# Fitting a minibinder to a protein from plasmid pARN4

The surface covered by this binder is a set of strands bearing valines, isoleucines and a tyrosine, bordered by a charged loop and the tail of the chain. It belongs to the target, a protein (or possibly one domain of it) from the Sulfolobaceae plasmid pARN4.

Target sequence: MSLVQLVEKVAKKYNIKVNSLPNGVIILVKNGVGFVQIAAVRDVYYVRYLTKNEAYIVHKLNEKIIELILEEKLDETKALKIPDV

Starting minibinder, 78 residues: QKEEEEEKREFKRKFQKLVNLAKELFKSGKTKKEVKKVMKKEAKKNGFSEFQFLFIASLGFYFYLKGKEFDYDKYFGQ

Predicted structure:
């Protein structure tokens, strides 16, 4: 199962649309507004919350972690929080 | 095989260099906007995508705020 397919599977539960860009970036759209970007960079995942200037480095992206991303419940036990520029 | 390893080493070297550059730009007093302008240009020169330069700049800012050094292997290879 591809990353996009996995994200789509989980996002369906939350009524969140998934847009895949040509460069491999995934945009999660909630209520017509892009609120999260996800991209793989080598062996890690860069997760940006577009509406609140937060970003995270995530080393594992499974259904549970994606649920936490969509619920905005990532914490320091699952991800490294970094500032968004 | 051997070409793939050289490609990984070059990616790591360039990524490390650019994060260090972003950190030094913030340390010198540049704004987020100013740093992003520089990093977009420098990352493109080194074959990084538009998304990757934002990630690099964010890491530079993070390590600037923490007063710590970015180590690629610590955060990506381990």
């Amino acid at each position: 199962m591809s990353l996009v397919q996995l994200v789509e599977k989980v996002a369906k539960k939350y009524n969140i649309k998934v847009n895949s860009l040509p460069n491999g970036v995934i945009i999660l759209v909630k209520n017509g507004v892009g609120f999260v970007q996800i991209a793989a960079v080598r062996d890690v995942y860069y997760v940006r919350y577009l509406t609140k200037n937060e970003a995270y480095i995530v080393h594992k992206l499974n259904e549970k972690i994606i649920e936490l991303i969509l619920e905005e419940k990532l914490d320091e036990t699952k991800a490294l929080k970094i500032p968004d520029v | 095989q051997k070409e793939e390893e050289e490609e990984k080493r070059e990616f790591k070297r360039k990524f490390q260099k650019l994060v260090n550059l972003a950190k030094e730009l913030f340390k010198s007093g540049k704004t987020k906007k100013e740093v992003k302008k520089v990093m977009k240009k420098e990352a493109k020169k080194n074959g990084f995508s538009e998304f990757q330069f934002l990630f690099i700049a964010s890491l530079g800012f993070y390590f600037y705020l923490k007063g710590k050094e970015f180590d690629y292997d610590k955060y990506f290879g381990q």

The binder's third helix lies across the strands. Its first helix reaches target Arg42 in the charged loop, its second meets target Val85 at the tail, and its fourth touches target Val44 and Leu80.

The structures and the shifts in binding described here are all computed, with nothing measured. Each step alters the running best, the top-ranked binder so far, and changes carry forward only if they improve on it.

## Around the charged loop and across the strands

What happens on changing glycine 77 to serine, in the binder's closing loop?

Result: The variant is a better predicted binder and becomes the running best. Glycine has no lasting partner, whereas Ser77 hydrogen-bonds to target Asp43 through both backbone and side chain. These bonds seem to outweigh the contacts lost by binder Lys32 and Phe51.

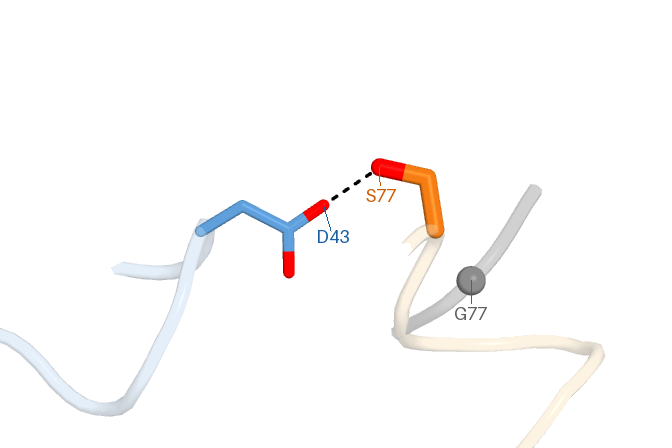
Glycine 77 to serine beside target Asp43, with the old residue in gray, the new in orange and the target in blue. The close-ups each come from a single predicted structure, whose polar contacts are dashed; the description keeps to bonds found in a majority of the models.

What about phenylalanine 11 to tyrosine in the first helix, together with phenylalanine 51 to histidine in the third?

Result: The pair ranks worse. Tyr11 keeps target Arg42 but loses Val41, while His51 keeps target Val25 and trades Leu21 and Gln37 for Ala39. Hydrogen bonds are both gained and lost elsewhere. More polar rings may suit these greasy spots less well, but neither change is tested alone.

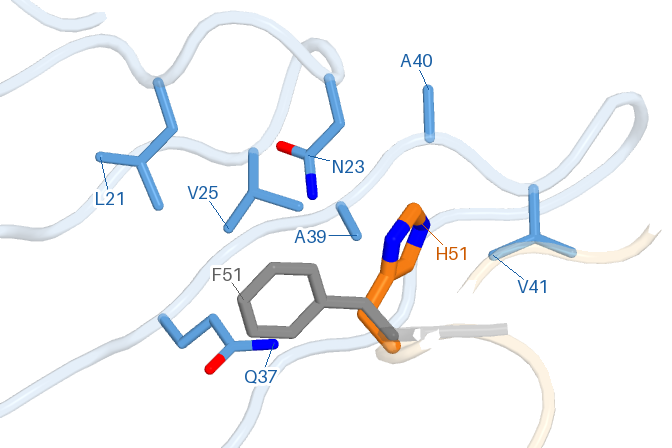
Phenylalanine 51 to histidine near target Leu21, Val25, Gln37 and Ala39.

How does the third helix take glutamine 52 to glutamate plus phenylalanine 55 to isoleucine?

Result: The calculation strongly disfavors this and finds no reliable placement for the binder. Gln52 only grazes target Val41, but Phe55 rests on target Val41, Val44, Tyr46, Ile57 and Ile82. Isoleucine may fit that patch poorly, though the new charge could also be responsible.

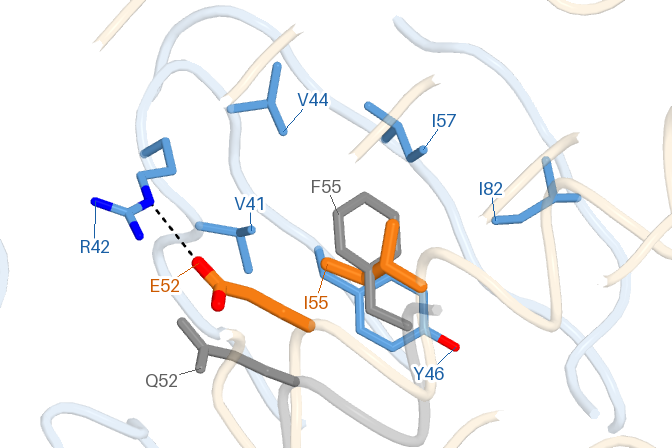
Phenylalanine 55 to isoleucine and glutamine 52 to glutamate, facing target Val41, Val44, Tyr46, Ile57 and Ile82.

Farther along that helix, what does tyrosine 62 to leucine do?

Result: It gives a poorer predicted binder. Tyrosine spans target Leu80, Ile82 and Pro83, while leucine reaches only Pro83. A new contact between binder Tyr75 and target Ile57 apparently cannot make up for the missing ring.

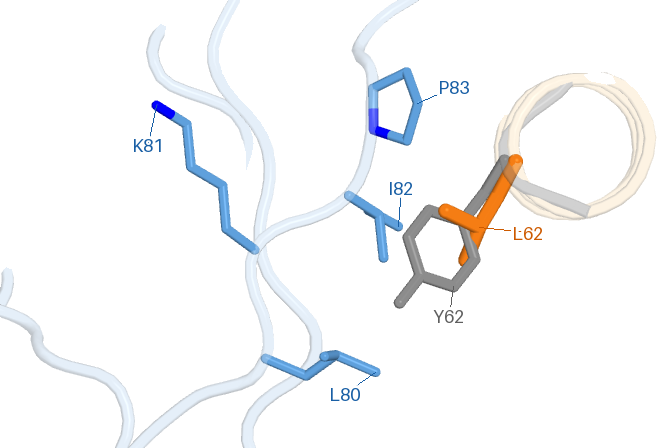
Tyrosine 62 to leucine alongside target Leu80, Ile82 and Pro83.

What follows from changing phenylalanine 11 to aspartate?

Result: This is predicted to be very harmful. Asp11 still touches target Arg42, but target Val41 loses both this residue and binder Phe76, and the bonds from binder Ser77 to target Asp43 disappear. An acid beside an arginine looks attractive, yet the ring's nonpolar contact seems to be worth more.

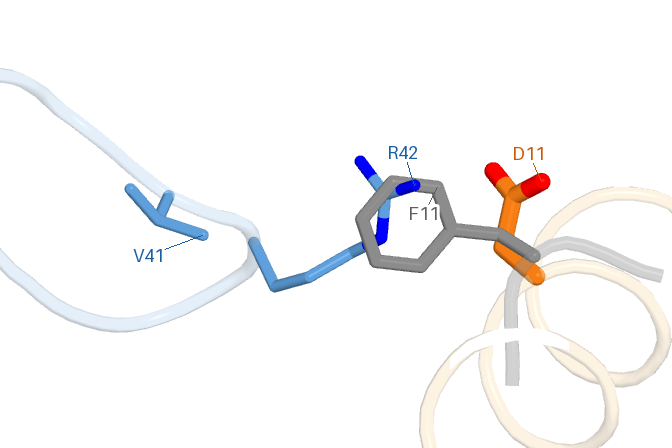
Phenylalanine 11 to aspartate next to target Val41 and Arg42.

And phenylalanine 76 to asparagine, in the fourth helix?

Result: The design ranks far worse, and its bound arrangement is uncertain. Phe76 lies against target Val41, Arg42 and Val44. A small polar amide is probably poor cover for those valines.

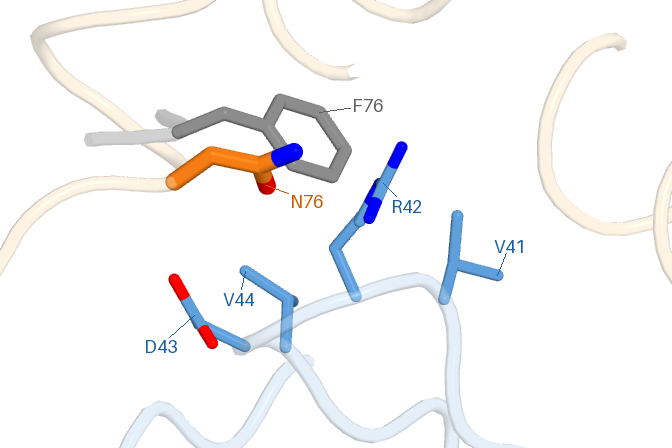
Phenylalanine 76 to asparagine by target Val41, Arg42, Asp43 and Val44.

Back on the strands, what is the effect of phenylalanine 51 to tyrosine?

Result: The change is predicted to be harmless but no real gain, so Phe51 stays. Tyrosine holds on to target Val25 and exchanges Leu21 and Gln37 for Asn23, suggesting that this partly polar edge has room for a hydroxyl.

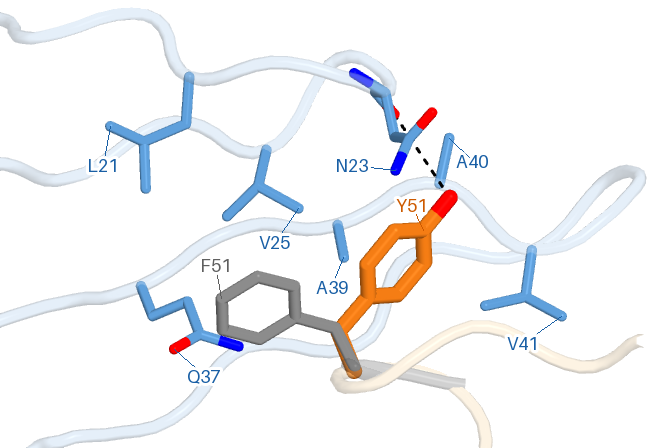
Phenylalanine 51 to tyrosine among target Leu21, Asn23, Val25 and Gln37.

What if tyrosine 62 to histidine comes with phenylalanine 76 to leucine?

Result: The calculation favors the pair, and both enter the running best. His62 keeps target Ile82 and Pro83 but lets go of Leu80. Leu76 stays on target Val44 and shifts from Val41 and Arg42 to Ile57, preserving a nonpolar character that asparagine lacks.

Elsewhere, binder Lys8 meets target Arg42, binder Ser58 bonds to the backbone of target Val85, and the backbone of binder Tyr75 bonds to target His59. Binder Ser77 loses its bonds to target Asp43. The gain may come from this wider resettling and cannot be assigned to either change.

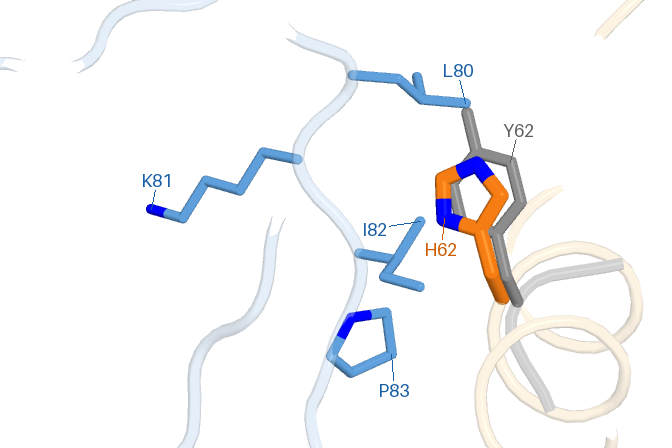
Tyrosine 62 to histidine alongside target Leu80, Ile82 and Pro83.

## The target's tail and the central patch

How does the design fare with lysine 36 to leucine and tyrosine 72 to valine?

Result: It is a much poorer predicted binder, with no dependable model of the complex. Lys36, in the second helix, rests on target Val85 and hydrogen-bonds to its backbone, a bond that leucine's side chain cannot make. Tyr72, in the fourth, only brushes target Arg42 here, but either loss could matter.

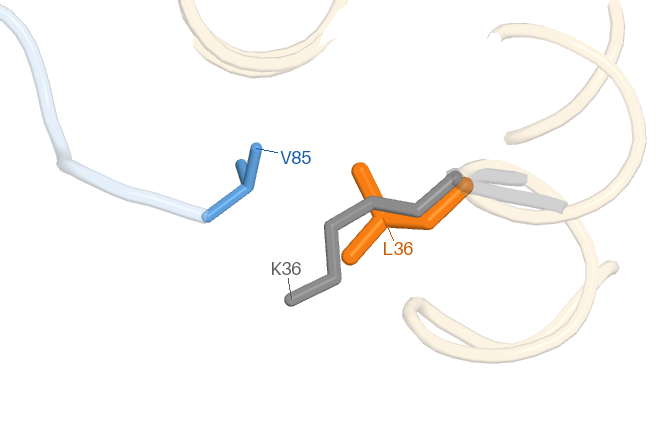
Lysine 36 to leucine at target Val85, with the variant overlaid on the earlier design's pose.

What comes of phenylalanine 51 to histidine when its partner is phenylalanine 55 to leucine?

Result: This combination ranks better and is carried forward. His51 keeps target Val25 and swaps Gln37 for Ala39. Leu55 retains target Val41, Tyr46 and Ile57 while giving up Val44 and Ile82, and binder Leu59 gains target Ile57.

Position 55 evidently does not require a ring. Leucine may suit this helix better than isoleucine, which branches next to the backbone, but the accompanying changes differ. Likewise, His51 appears in both a favored and a disfavored pair, so its own effect is unknown.

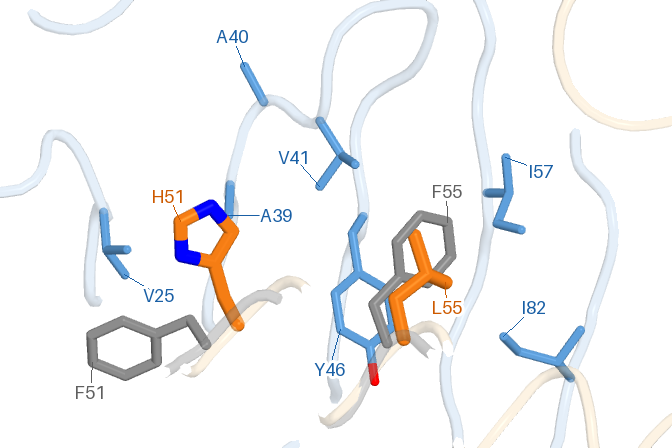
Phenylalanine 55 to leucine and phenylalanine 51 to histidine over target Val25, Ala39, Val41, Tyr46 and Ile57.

In the middle of the third helix, what does serine 58 to asparagine bring?

Result: It is disfavored by the calculation. Serine hydrogen-bonds to target Tyr46 and the backbone of target Pro83 and Val85. Asparagine keeps these, adds a bond to target Asp84 and presses against Pro83 and Asp84. The contacts alone do not explain the decline, though the larger side chain may crowd the tail.

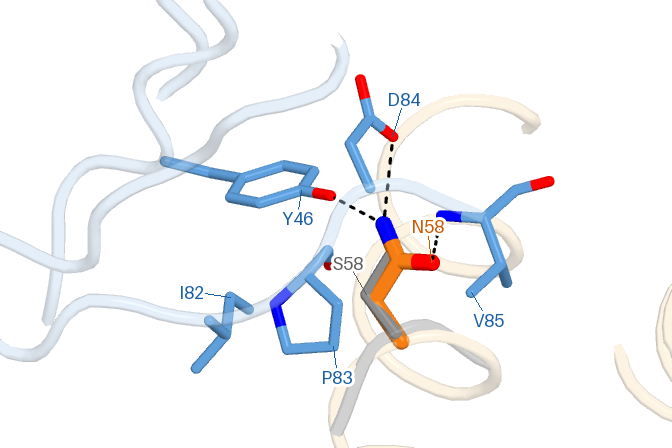
Serine 58 to asparagine with target Tyr46, Pro83, Asp84 and Val85.

Where does tyrosine 72 to asparagine, made alone, leave the design?

Result: It ranks far worse. In the present running best, Tyr72 hydrogen-bonds to target Asp43, whereas Asn72 finds no stable partner. Binder Ser58 also loses its bond to target Val85, and binder Leu59 and Leu76 slip off target Ile82 and Ile57, respectively. The tyrosine may therefore help seat the surrounding helices.

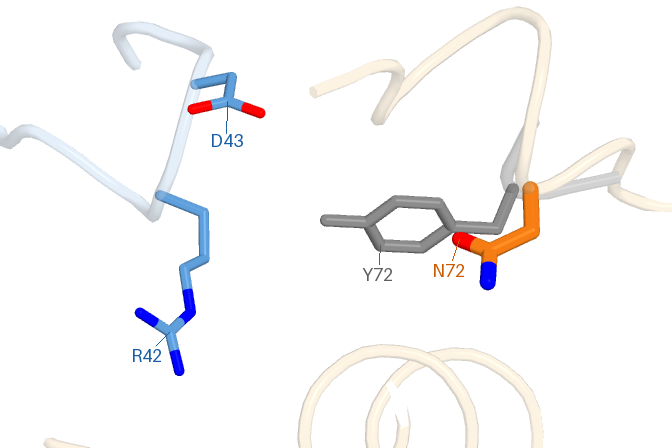
Tyrosine 72 to asparagine near target Arg42 and Asp43.

What happens with leucine 59 to phenylalanine and leucine 65 to phenylalanine, both in the third helix?

Result: Together they are predicted to be very harmful, and the binder cannot be placed with confidence. Leu59 sits on target Ile57 and Ile82, while Leu65 only skims target Pro83. The rings may overfill the interface or disturb the binder's own fold.

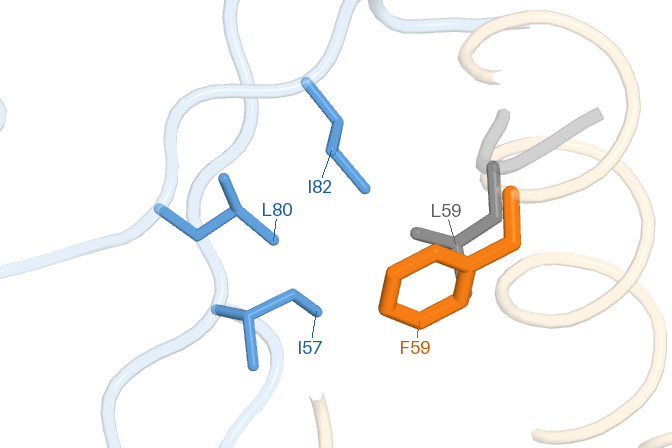
Leucine 59 to phenylalanine facing target Ile57, Leu80 and Ile82.

How about serine 58 to phenylalanine along with tyrosine 72 to lysine?

Result: A much poorer predicted binder emerges, without a trustworthy bound position. Phenylalanine cannot reproduce serine's side-chain bonds to target Tyr46 and the tail, and the tyrosine that bonds to target Asp43 is gone too. Both positions are sensitive when changed alone, so both may contribute.

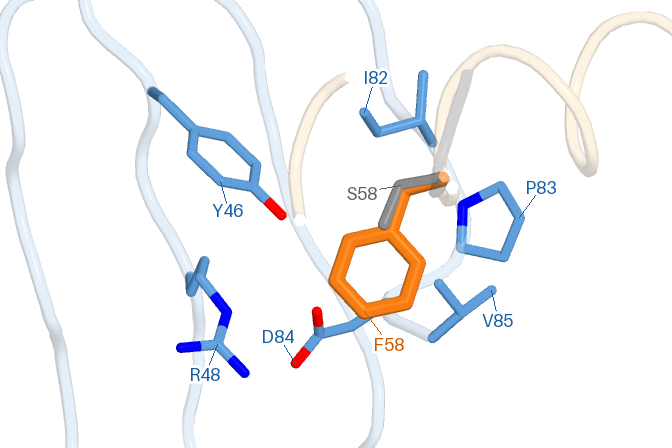
Serine 58 to phenylalanine near target Tyr46, Pro83 and Val85, with the variant overlaid on the earlier design's pose.

## The rim of the interface

What does leucine 54 to glutamine do on the third helix?

Result: The ranking is about level, and Leu54 is retained. Either side chain makes only glancing contact with target Tyr46, Arg48 and Val85, which may be why the added polarity matters so little.

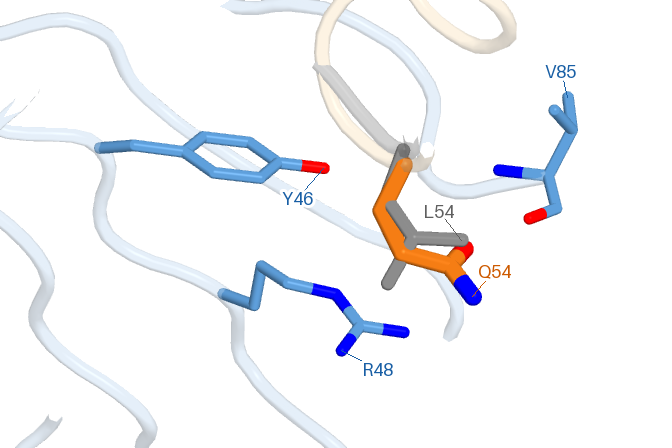
Leucine 54 to glutamine near target Tyr46, Arg48 and Val85.

Returning to the closing loop, what about serine 77 to leucine?

Result: The calculation is essentially indifferent, so serine stays. By now Ser77 only brushes target Asp43 and His59, and leucine simply leans on Asp43. With the earlier hydrogen bonds already gone, there seems little to lose: a residue's value can shift as the design around it changes.

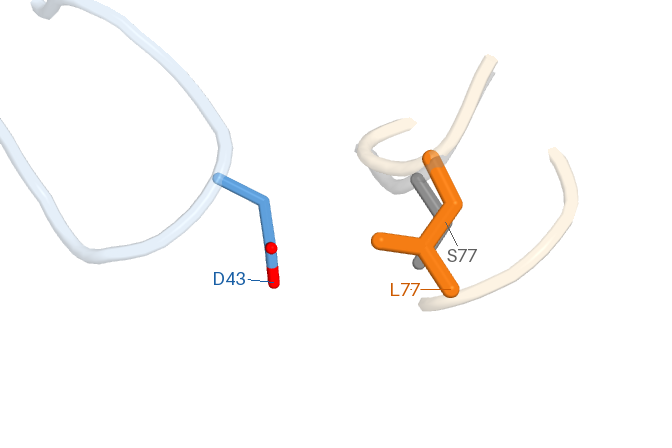
Serine 77 to leucine beside target Asp43.

What if lysine 36 to leucine is paired with tyrosine 72 to glutamate?

Result: The pair is heavily disfavored, and no convincing complex is modelled. It removes the side chains that bond to target Val85 and Asp43, and Glu72 might also repel that aspartate. Lys36 is never changed alone, so its share of the loss remains open.

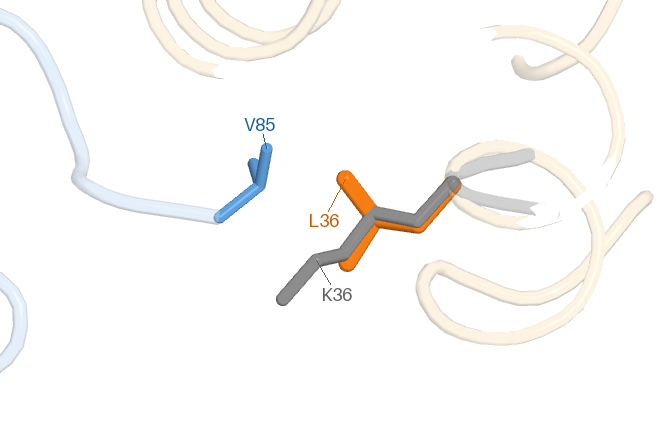
Lysine 36 to leucine beside target Val85, with the variant superimposed on the earlier design's pose.

What is the effect of lysine 68 to glutamate, in the loop between the third and fourth helices?

Result: The change is predicted to be helpful and joins the running best. Neither side chain has a persistent contact with the target, although binder Phe11 gains one with target Val41. Direct contacts do not explain the improvement; an effect on overall charge or loop shape is possible.

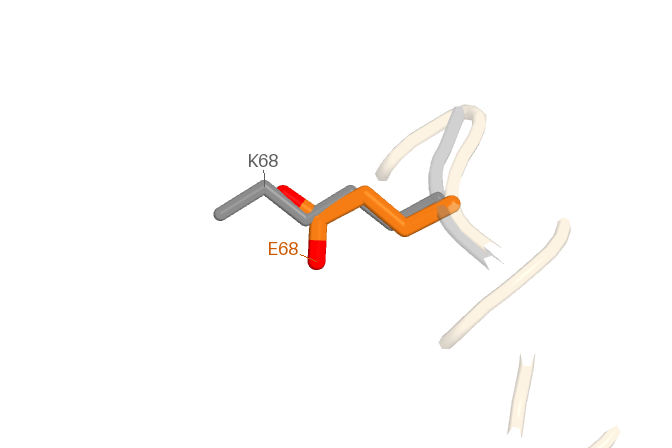
Lysine 68 to glutamate, with no target residue near enough to be drawn.

## The whole interface

The overall best design is a far better predicted binder than the start, and its interface is modelled with confidence. It carries phenylalanine 51 to histidine, phenylalanine 55 to leucine, tyrosine 62 to histidine, lysine 68 to glutamate, phenylalanine 76 to leucine and glycine 77 to serine.

Final sequence: QKEEEEEKREFKRKFQKLVNLAKELFKSGKTKKEVKKVMKKEAKKNGFSEHQFLLIASLGFHFYLKGEEFDYDKYLSQ

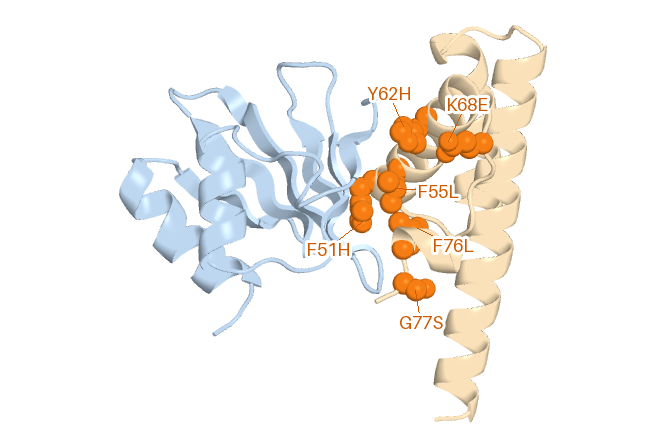
The whole final complex, with the target in pale blue, the binder in pale orange and the side chains that differ from the start as orange spheres.

So what does this target want from a binder? The predictions favor a nonpolar center, with leucines at binder positions 55, 59 and 76 covering target Val41, Val44, Tyr46, Ile57 and Ile82. Around it they favor rings: Phe11 against target Val41 and Arg42, histidine or tyrosine at 62 against target Ile82 and Pro83, and a more freely chosen ring at 51 over target Val25. They also favor keeping binder Tyr72, although its bond to target Asp43 comes and goes.

At the target's tail, the preferred design uses a small polar Ser58 to bond to the backbone of target Pro83 and Val85, supported by binder Lys36 and Phe61. Binder positions 54 and 77 appear more forgiving, and glutamate is preferred to lysine at 68.

The predictions argue against aspartate at 11, asparagine at 58, 72 or 76, and leucine at 62. Judged only as pairs, they also argue against phenylalanines at 59 and 65, Glu52 with Ile55, and replacing Tyr72 along with Lys36 or Ser58.